A phenylalanine on one of the target's helices was the landmark of this site, in a patch of glutamates, basic residues and small nonpolar side chains that extended onto a neighbouring strand. The target was a stress-response A/B barrel domain-containing protein from Alphaproteobacteria, possibly a single domain of it, and the binder was a nanobody. All structures were predicted, and each outcome came from comparing modelled interfaces, with nothing measured.

Target sequence: MFRHMAILKFKDDADPAAIDAYMAAFPGFANGMPTINKWYIGRNEGAGGESHVKRHGLRGNYDVGLVLEFYTPDDYLKYAESKEHQAFFERYCAPIFAERVVVQFHPGETEFHPD

Starting nanobody: QVQLQESGGGLVQAGGSLRLSCAASGSGLFGKDLGWYRQAPGKEREFVAGINMFYSTGYADSVKGRFTISRDNAKNTVYLQMNSLKPEDTAVYYCAVDASGRSPDGLLRESDIDYWGQGTQVTVSS

Predicted complex (target, then binder):
Amino acid sequence: MFRHMAILKFKDDADPAAIDAYMAAFPGFANGMPTINKWYIGRNEGAGGESHVKRHGLRGNYDVGLVLEFYTPDDYLKYAESKEHQAFFERYCAPIFAERVVVQFHPGETEFHPD
Amino acid sequence: QVQLQESGGGLVQAGGSLRLSCAASGSGLFGKDLGWYRQAPGKEREFVAGINMFYSTGYADSVKGRFTISRDNAKNTVYLQMNSLKPEDTAVYYCAVDASGRSPDGLLRESDIDYWGQGTQVTVSS
Repeated sequence: MFRHMAILKFKDDADPAAIDAYMAAFPGFANGMPTINKWYIGRNEGAGGESHVKRHGLRGNYDVGLVLEFYTPDDYLKYAESKEHQAFFERYCAPIFAERVVVQFHPGETEFHPD
Repeated sequence: QVQLQESGGGLVQAGGSLRLSCAASGSGLFGKDLGWYRQAPGKEREFVAGINMFYSTGYADSVKGRFTISRDNAKNTVYLQMNSLKPEDTAVYYCAVDASGRSPDGLLRESDIDYWGQGTQVTVSS
């Protein structure tokens, strides 16, 4: 299935309450979108101690990781242009995010070799 | 495809104001970064103002505090409010779209622009 993977960075002055509202509202929004098969969202935690996190750039770069699974690229386009997506974006995303980076791909097949 | 049409240019006396509009047709503006560039006679085209998909704005130093960019995604339109106009603001103003939506601060790079308008002349008399 087609994957839309995004990493997003908060505005320097983003209101923590607005960030919480976005994270709380996202599951209901995503579950209401017929084009989205699966979704994953989370705050960037960065694993390890301060030295390890800094050395590998695991935090302080971007703030939210998001993966959306669509059946087809056309379903992504329907989602992207939908009024529901635009309304959610204007209410919850635009006030808190400064930037995003996106990759889109079909994941490779996983070979399973039973012993 | 995005097609862009500027309007609102004209002749104005120094100290005056103009509001430029740029209407998009074809694909919408949602998810894209938008901006204005200008080119005076004998000069290179230069960045004026930009607004990214998250409404963050960036301005050239020469216009900061005088010009305001805004967008209305529902109307597929980007605006440039130009106040306290000076003769050195005289130029052809171009609407610009970066379809990638990757500008972090609204400071668009010319090499990233996918679509340009035809331009509208702004002339500021002393």

Numbering ran sequentially along each chain, without an antibody scheme. The landmark was target F89, initially contacted by binder F30 in CDR1 and by M53 and F54 in CDR2. Each mutant was made from the current lead and compared with it, beginning with the starting nanobody.

The mutant M53->E ranked worse. In CDR2, methionine had rested against target F89 and R100, whereas glutamate formed a salt bridge with R100 and lost F89. The charge pair apparently did not repay the loss of nonpolar contact and the cost of shedding water from a carboxylate.

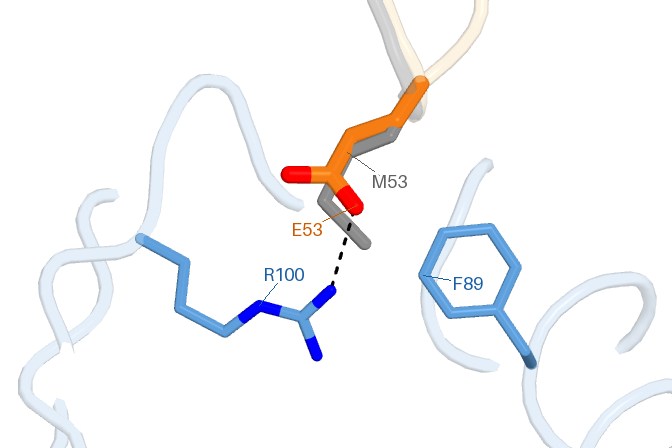
M53->E beside target F89 and R100, with the old side chain gray, the new one orange and target residues blue. Only one of the repeated predictions is pictured each time, with dashes for its possible hydrogen bonds; a bond that most other predictions lack is treated as absent in the text.

L29->F, in CDR1, left the ranking about where it was. Neither side chain made a lasting contact with the target, and the starting design remained the current lead.

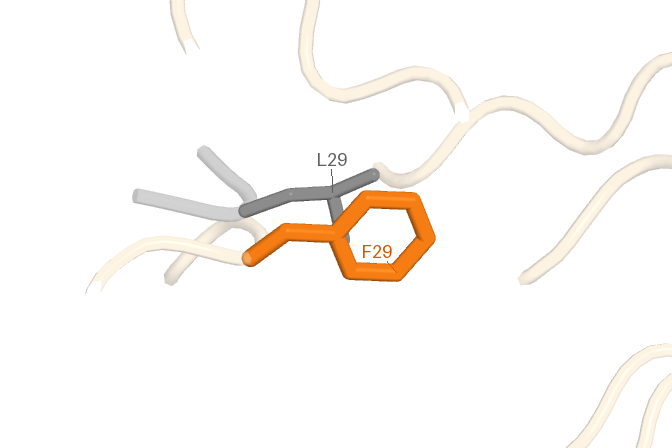
L29->F, with no target residue near enough to draw.

With G28->L + S56->L, the design ranked better and became the current lead. In CDR1, L28 lay against target E81, where glycine had made no steady contact. In CDR2, serine had only grazed target K11, but L56 settled against both K11 and A98. Lysine and glutamate have nonpolar stems that a leucine can cover, so either replacement could have helped.

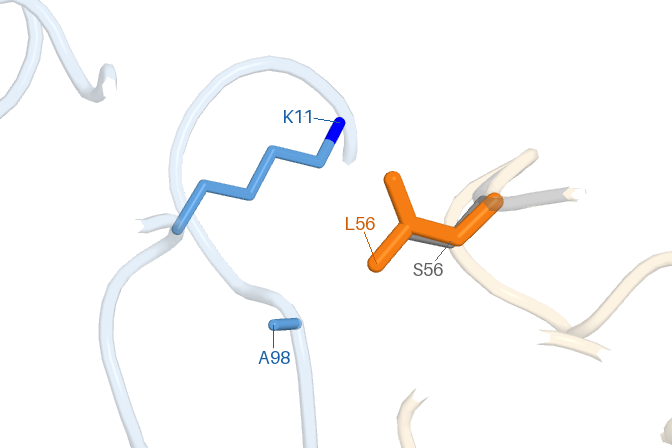
S56->L with target K11 and A98.

N52->K + L56->P ranked far worse, and the complex could no longer be modelled with confidence. Binder N52, in CDR2, had hydrogen-bonded to the backbone of target A98, while L56 had covered K11 and A98. A long, positive side chain near target K11 or a proline constraining the loop might each have disrupted this edge.

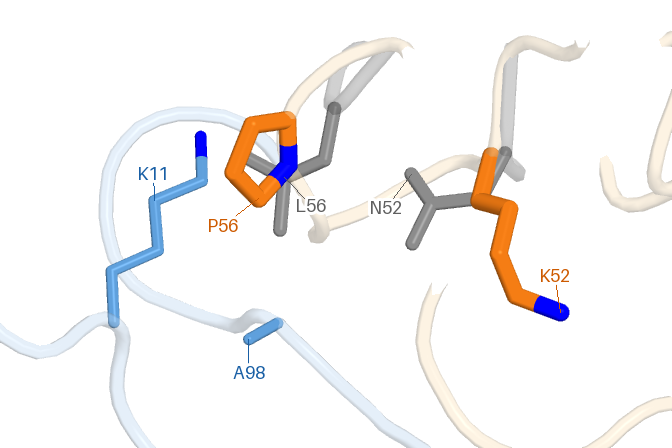
N52->K + L56->P laid onto the earlier design's pose, with target K11 and A98.

Next came Y55->G + L56->S, which ranked worse. The CDR2 tyrosine had hydrogen-bonded to target E90 and leaned on E90 and A94, and glycine kept none of this. S56 merely brushed target A98, and binder L28 lost its contact with E81. Stripping side chains from neighbouring positions probably left too little surface against the target.

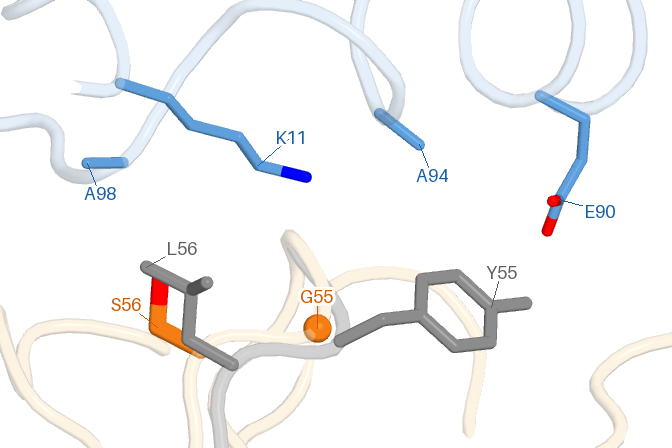
Y55->G + L56->S with target K11, E90, A94 and A98.

The pair Y55->T + L56->F ranked far worse and gave no reliable docking arrangement. Threonine had a hydroxyl but probably lacked tyrosine's reach toward target E90, and phenylalanine may have been too bulky beside K11 and A98. Their effects could not be separated.

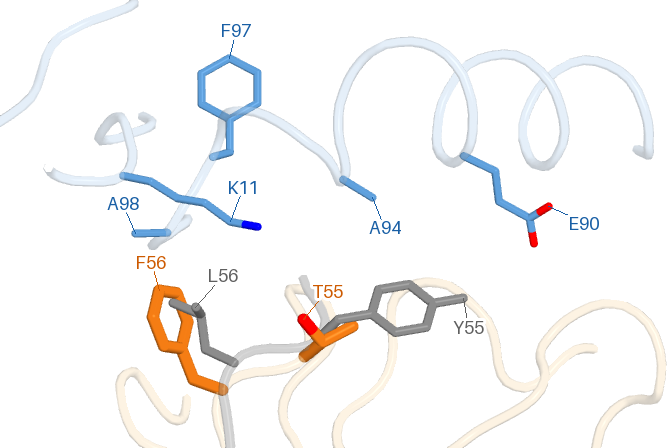
Y55->T + L56->F with target K11, E90, A94, F97 and A98.

Combining G31->E + F54->V produced a mutant that ranked far worse. In CDR1, glycine had scarcely reached target R100, whereas E31 formed a salt bridge with it, hydrogen-bonded to H85 and touched F89. Binder L28 and K32 also gained contacts around target E81. CDR2, however, lost much of its hold. F54 had nestled among target F89, F97, A98, E99 and R100, but valine touched only K11, keeping the backbone hydrogen bond there. Binder N52 and L56 lost their contacts too. The new polar interactions seemed unable to make up for the missing ring.

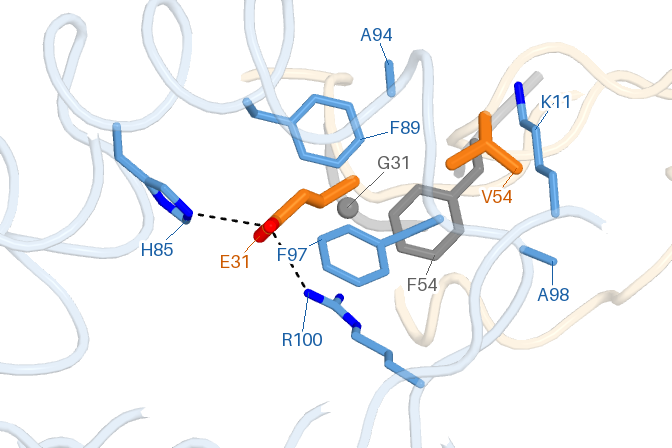
G31->E + F54->V with target K11, H85, F89, F97, A98 and R100.

G31->D + P104->S ranked better and was carried forward as the current lead. D31 only skimmed target A80 and R100, and S104 in CDR3 rested on target E99 as proline had. The gains appeared elsewhere: binder L28 made a backbone hydrogen bond to target E81, and framework N73 made one to Q86 while lying against E90. The nanobody may have seated itself a little differently, but the local contacts did not show which replacement was responsible.

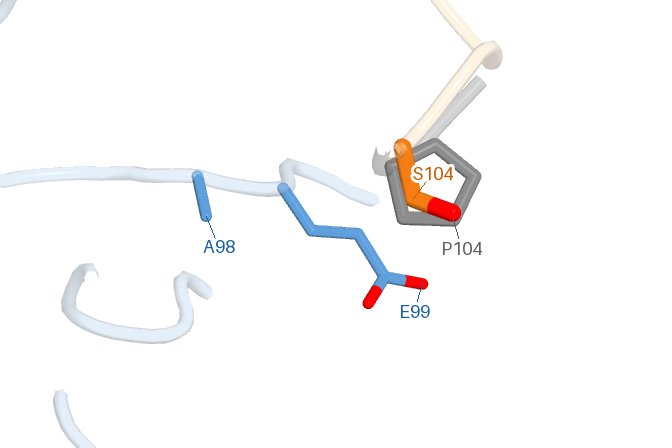
P104->S with target A98 and E99.

The double alanine mutant L28->A + F54->A ranked far worse, with no dependable model of the complex. It removed most of the leucine that had met target E81, along with the ring between F89 and F97. A methyl group at either position was presumably too small to cover the same surface.

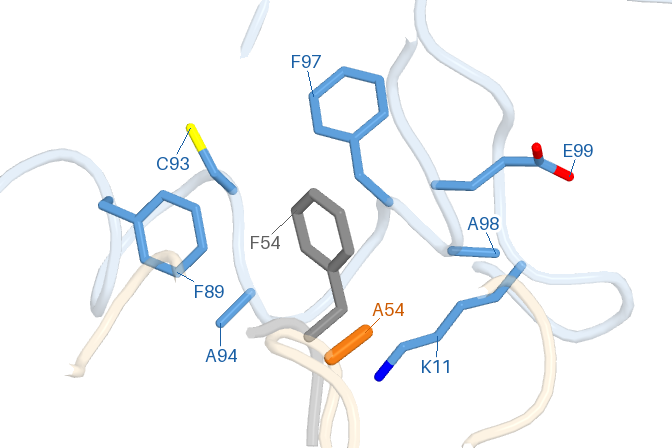
F54->A with target K11, F89, C93, A94, F97, A98 and E99.

For F54->V + Y55->R, the ranking was far worse and the placement on the target uncertain. Arginine could in principle have paired with target E90, tyrosine's former partner, but no such pairing could be established. Losing both adjacent aromatic rings likely deprived CDR2 of the shape that fitted between helix and strand.

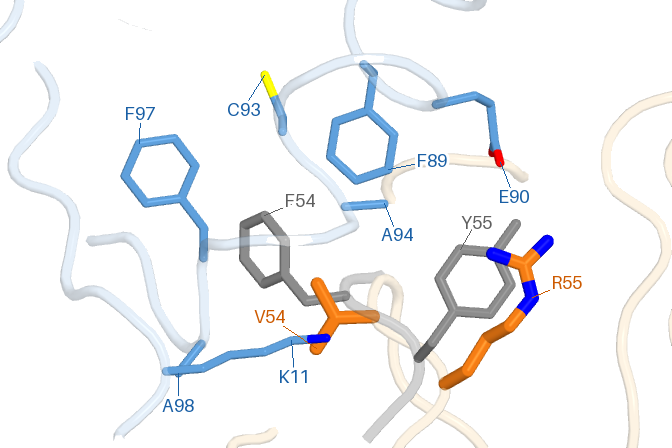
F54->V + Y55->R with target K11, F89, E90, A94, F97 and A98.

L28->V + F54->V also ranked far worse, again without a trustworthy pose. Both positions stayed hydrophobic, yet valine was shorter than the leucine at target E81 and much smaller than the ring beside F89 and F97. The result suggested that size and shape mattered as well as nonpolar character.

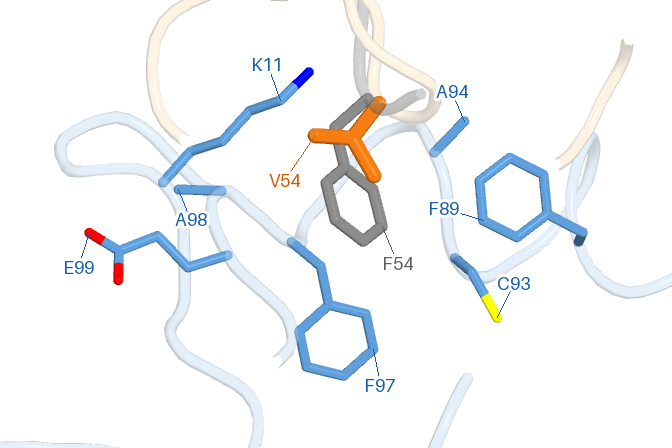
F54->V with target K11, F89, C93, A94, F97, A98 and E99.

When L28->F + F54->K was tried, it ranked far worse and could not be placed confidently. It put a larger side chain at the contact with target E81, and a positive charge in a partly nonpolar spot flanked by target K11 and R100. Every mutant lacking F54 had fallen far behind, which implicated that ring, although it was never replaced alone.

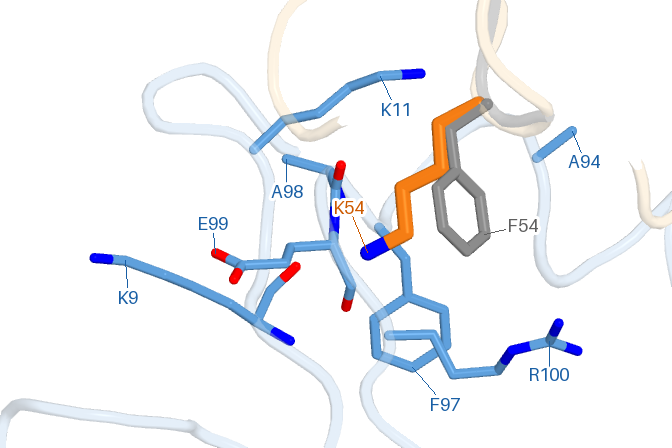
F54->K laid onto the earlier design's pose, with target K9, K11, A94, F97, A98, E99 and R100.

The CDR1 pair F30->Y + D31->L ranked better, making it the current lead. Y30 kept phenylalanine's contacts with target H85, Q86 and F89, and added hydrogen bonds to H85 and the backbone of A80. L31 lay against H85 and F89, where aspartate had hardly engaged the target. Binder S27 and L28 lost hydrogen bonds to target E81, and N73 lost its bond to Q86. The added hydroxyl and fuller coverage of the helix plausibly outweighed those losses together.

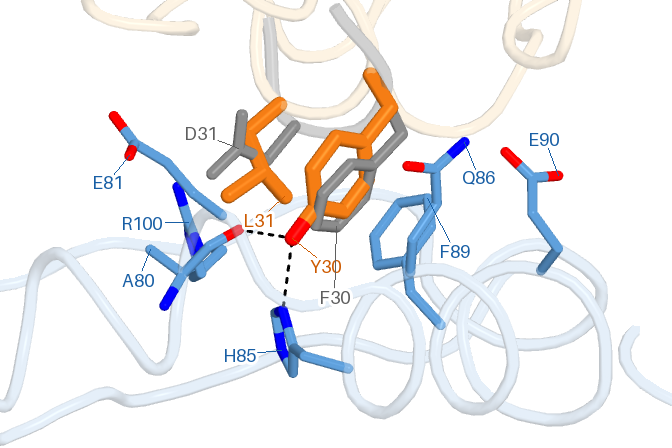
F30->Y + D31->L with target A80, E81, H85, Q86, F89, E90 and R100.

L29->F was tested again on this background, where it ranked better and became the current lead. Position 29 still had no persistent target contact. However, binder S27 now touched and hydrogen-bonded to target E81, and L28 reached A80, while L31 slipped away from H85. The phenylalanine may have acted by shaping CDR1, an effect that seemed to depend on its neighbours, since the same replacement had earlier been neutral.

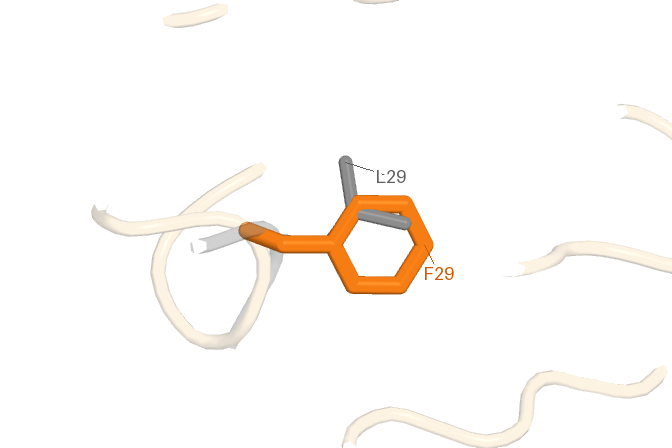
L29->F, with no target residue within drawing distance.

Y30->S + S104->Y ranked far worse, leaving the bound arrangement unresolved. Serine at 30 was probably too short to reproduce tyrosine's hydrogen bonds to target A80 and H85, and had no ring to set against F89. Tyrosine at 104 might also have crowded target E99, where only compact residues had sat before.

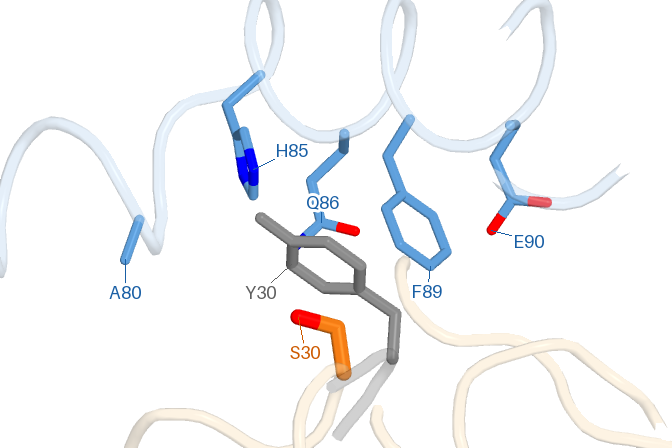
Y30->S with target A80, H85, Q86, F89 and E90.

After N52->S + L56->S, the ranking was essentially unchanged, and the current lead was retained. S52 lost the hydrogen bond to the backbone of target A98, and S56 barely reached K11. Those contacts thus appeared dispensable in this background. That hinted that the earlier drop with Y55->G + L56->S owed more to the tyrosine, and that N52->K + L56->P had suffered from what it introduced more than from what it removed.

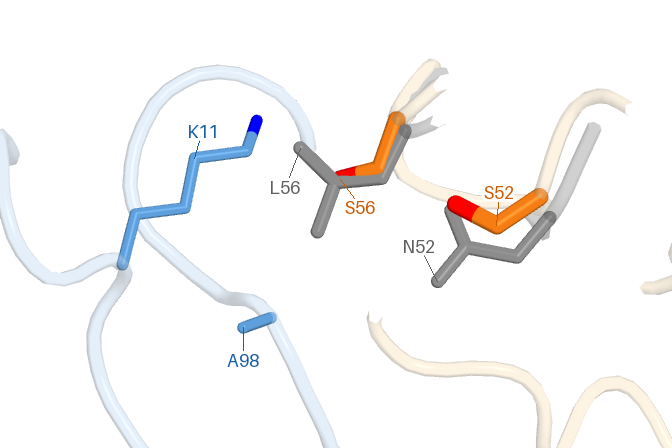
N52->S + L56->S with target K11 and A98.

The best design overall carried G28->L + L29->F + F30->Y + G31->L + S56->L + P104->S. It ranked far better than the starting nanobody, and its interface was predicted with confidence.

Final nanobody: QVQLQESGGGLVQAGGSLRLSCAASGSLFYLKDLGWYRQAPGKEREFVAGINMFYLTGYADSVKGRFTISRDNAKNTVYLQMNSLKPEDTAVYYCAVDASGRSSDGLLRESDIDYWGQGTQVTVSS

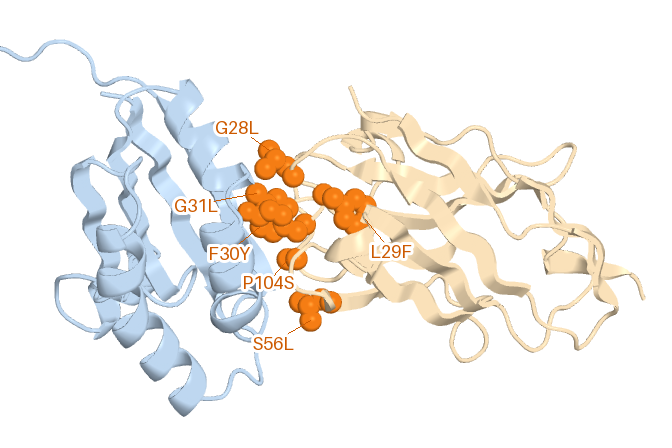
The whole final complex, with the target pale blue, the binder pale orange and side chains that differ from the start as orange spheres.

For this target, the predictions favored aromatic and nonpolar coverage around target F89, with hydrogen bonds at its margins. Binder F54 appeared central, filling the space by target F89, F97 and the A98 to R100 strand, with M53 beside it. Tyrosine suited position 55, against target E90 and A94, and position 30, against H85, Q86 and F89, where it offered both a ring and a hydrogen bond donor. The best model also had leucines at 28 and 31 along the helical surface, phenylalanine at 29 as possible loop support, and a small residue at 104. Positions 52 and 56 tolerated serines together.

The predictions argued against shrinking or charging the aromatic positions, and against trading nonpolar contact for a salt bridge to target R100. Lysine at 52, proline or phenylalanine at 56 and tyrosine at 104 also warranted caution, though each appeared only alongside another replacement.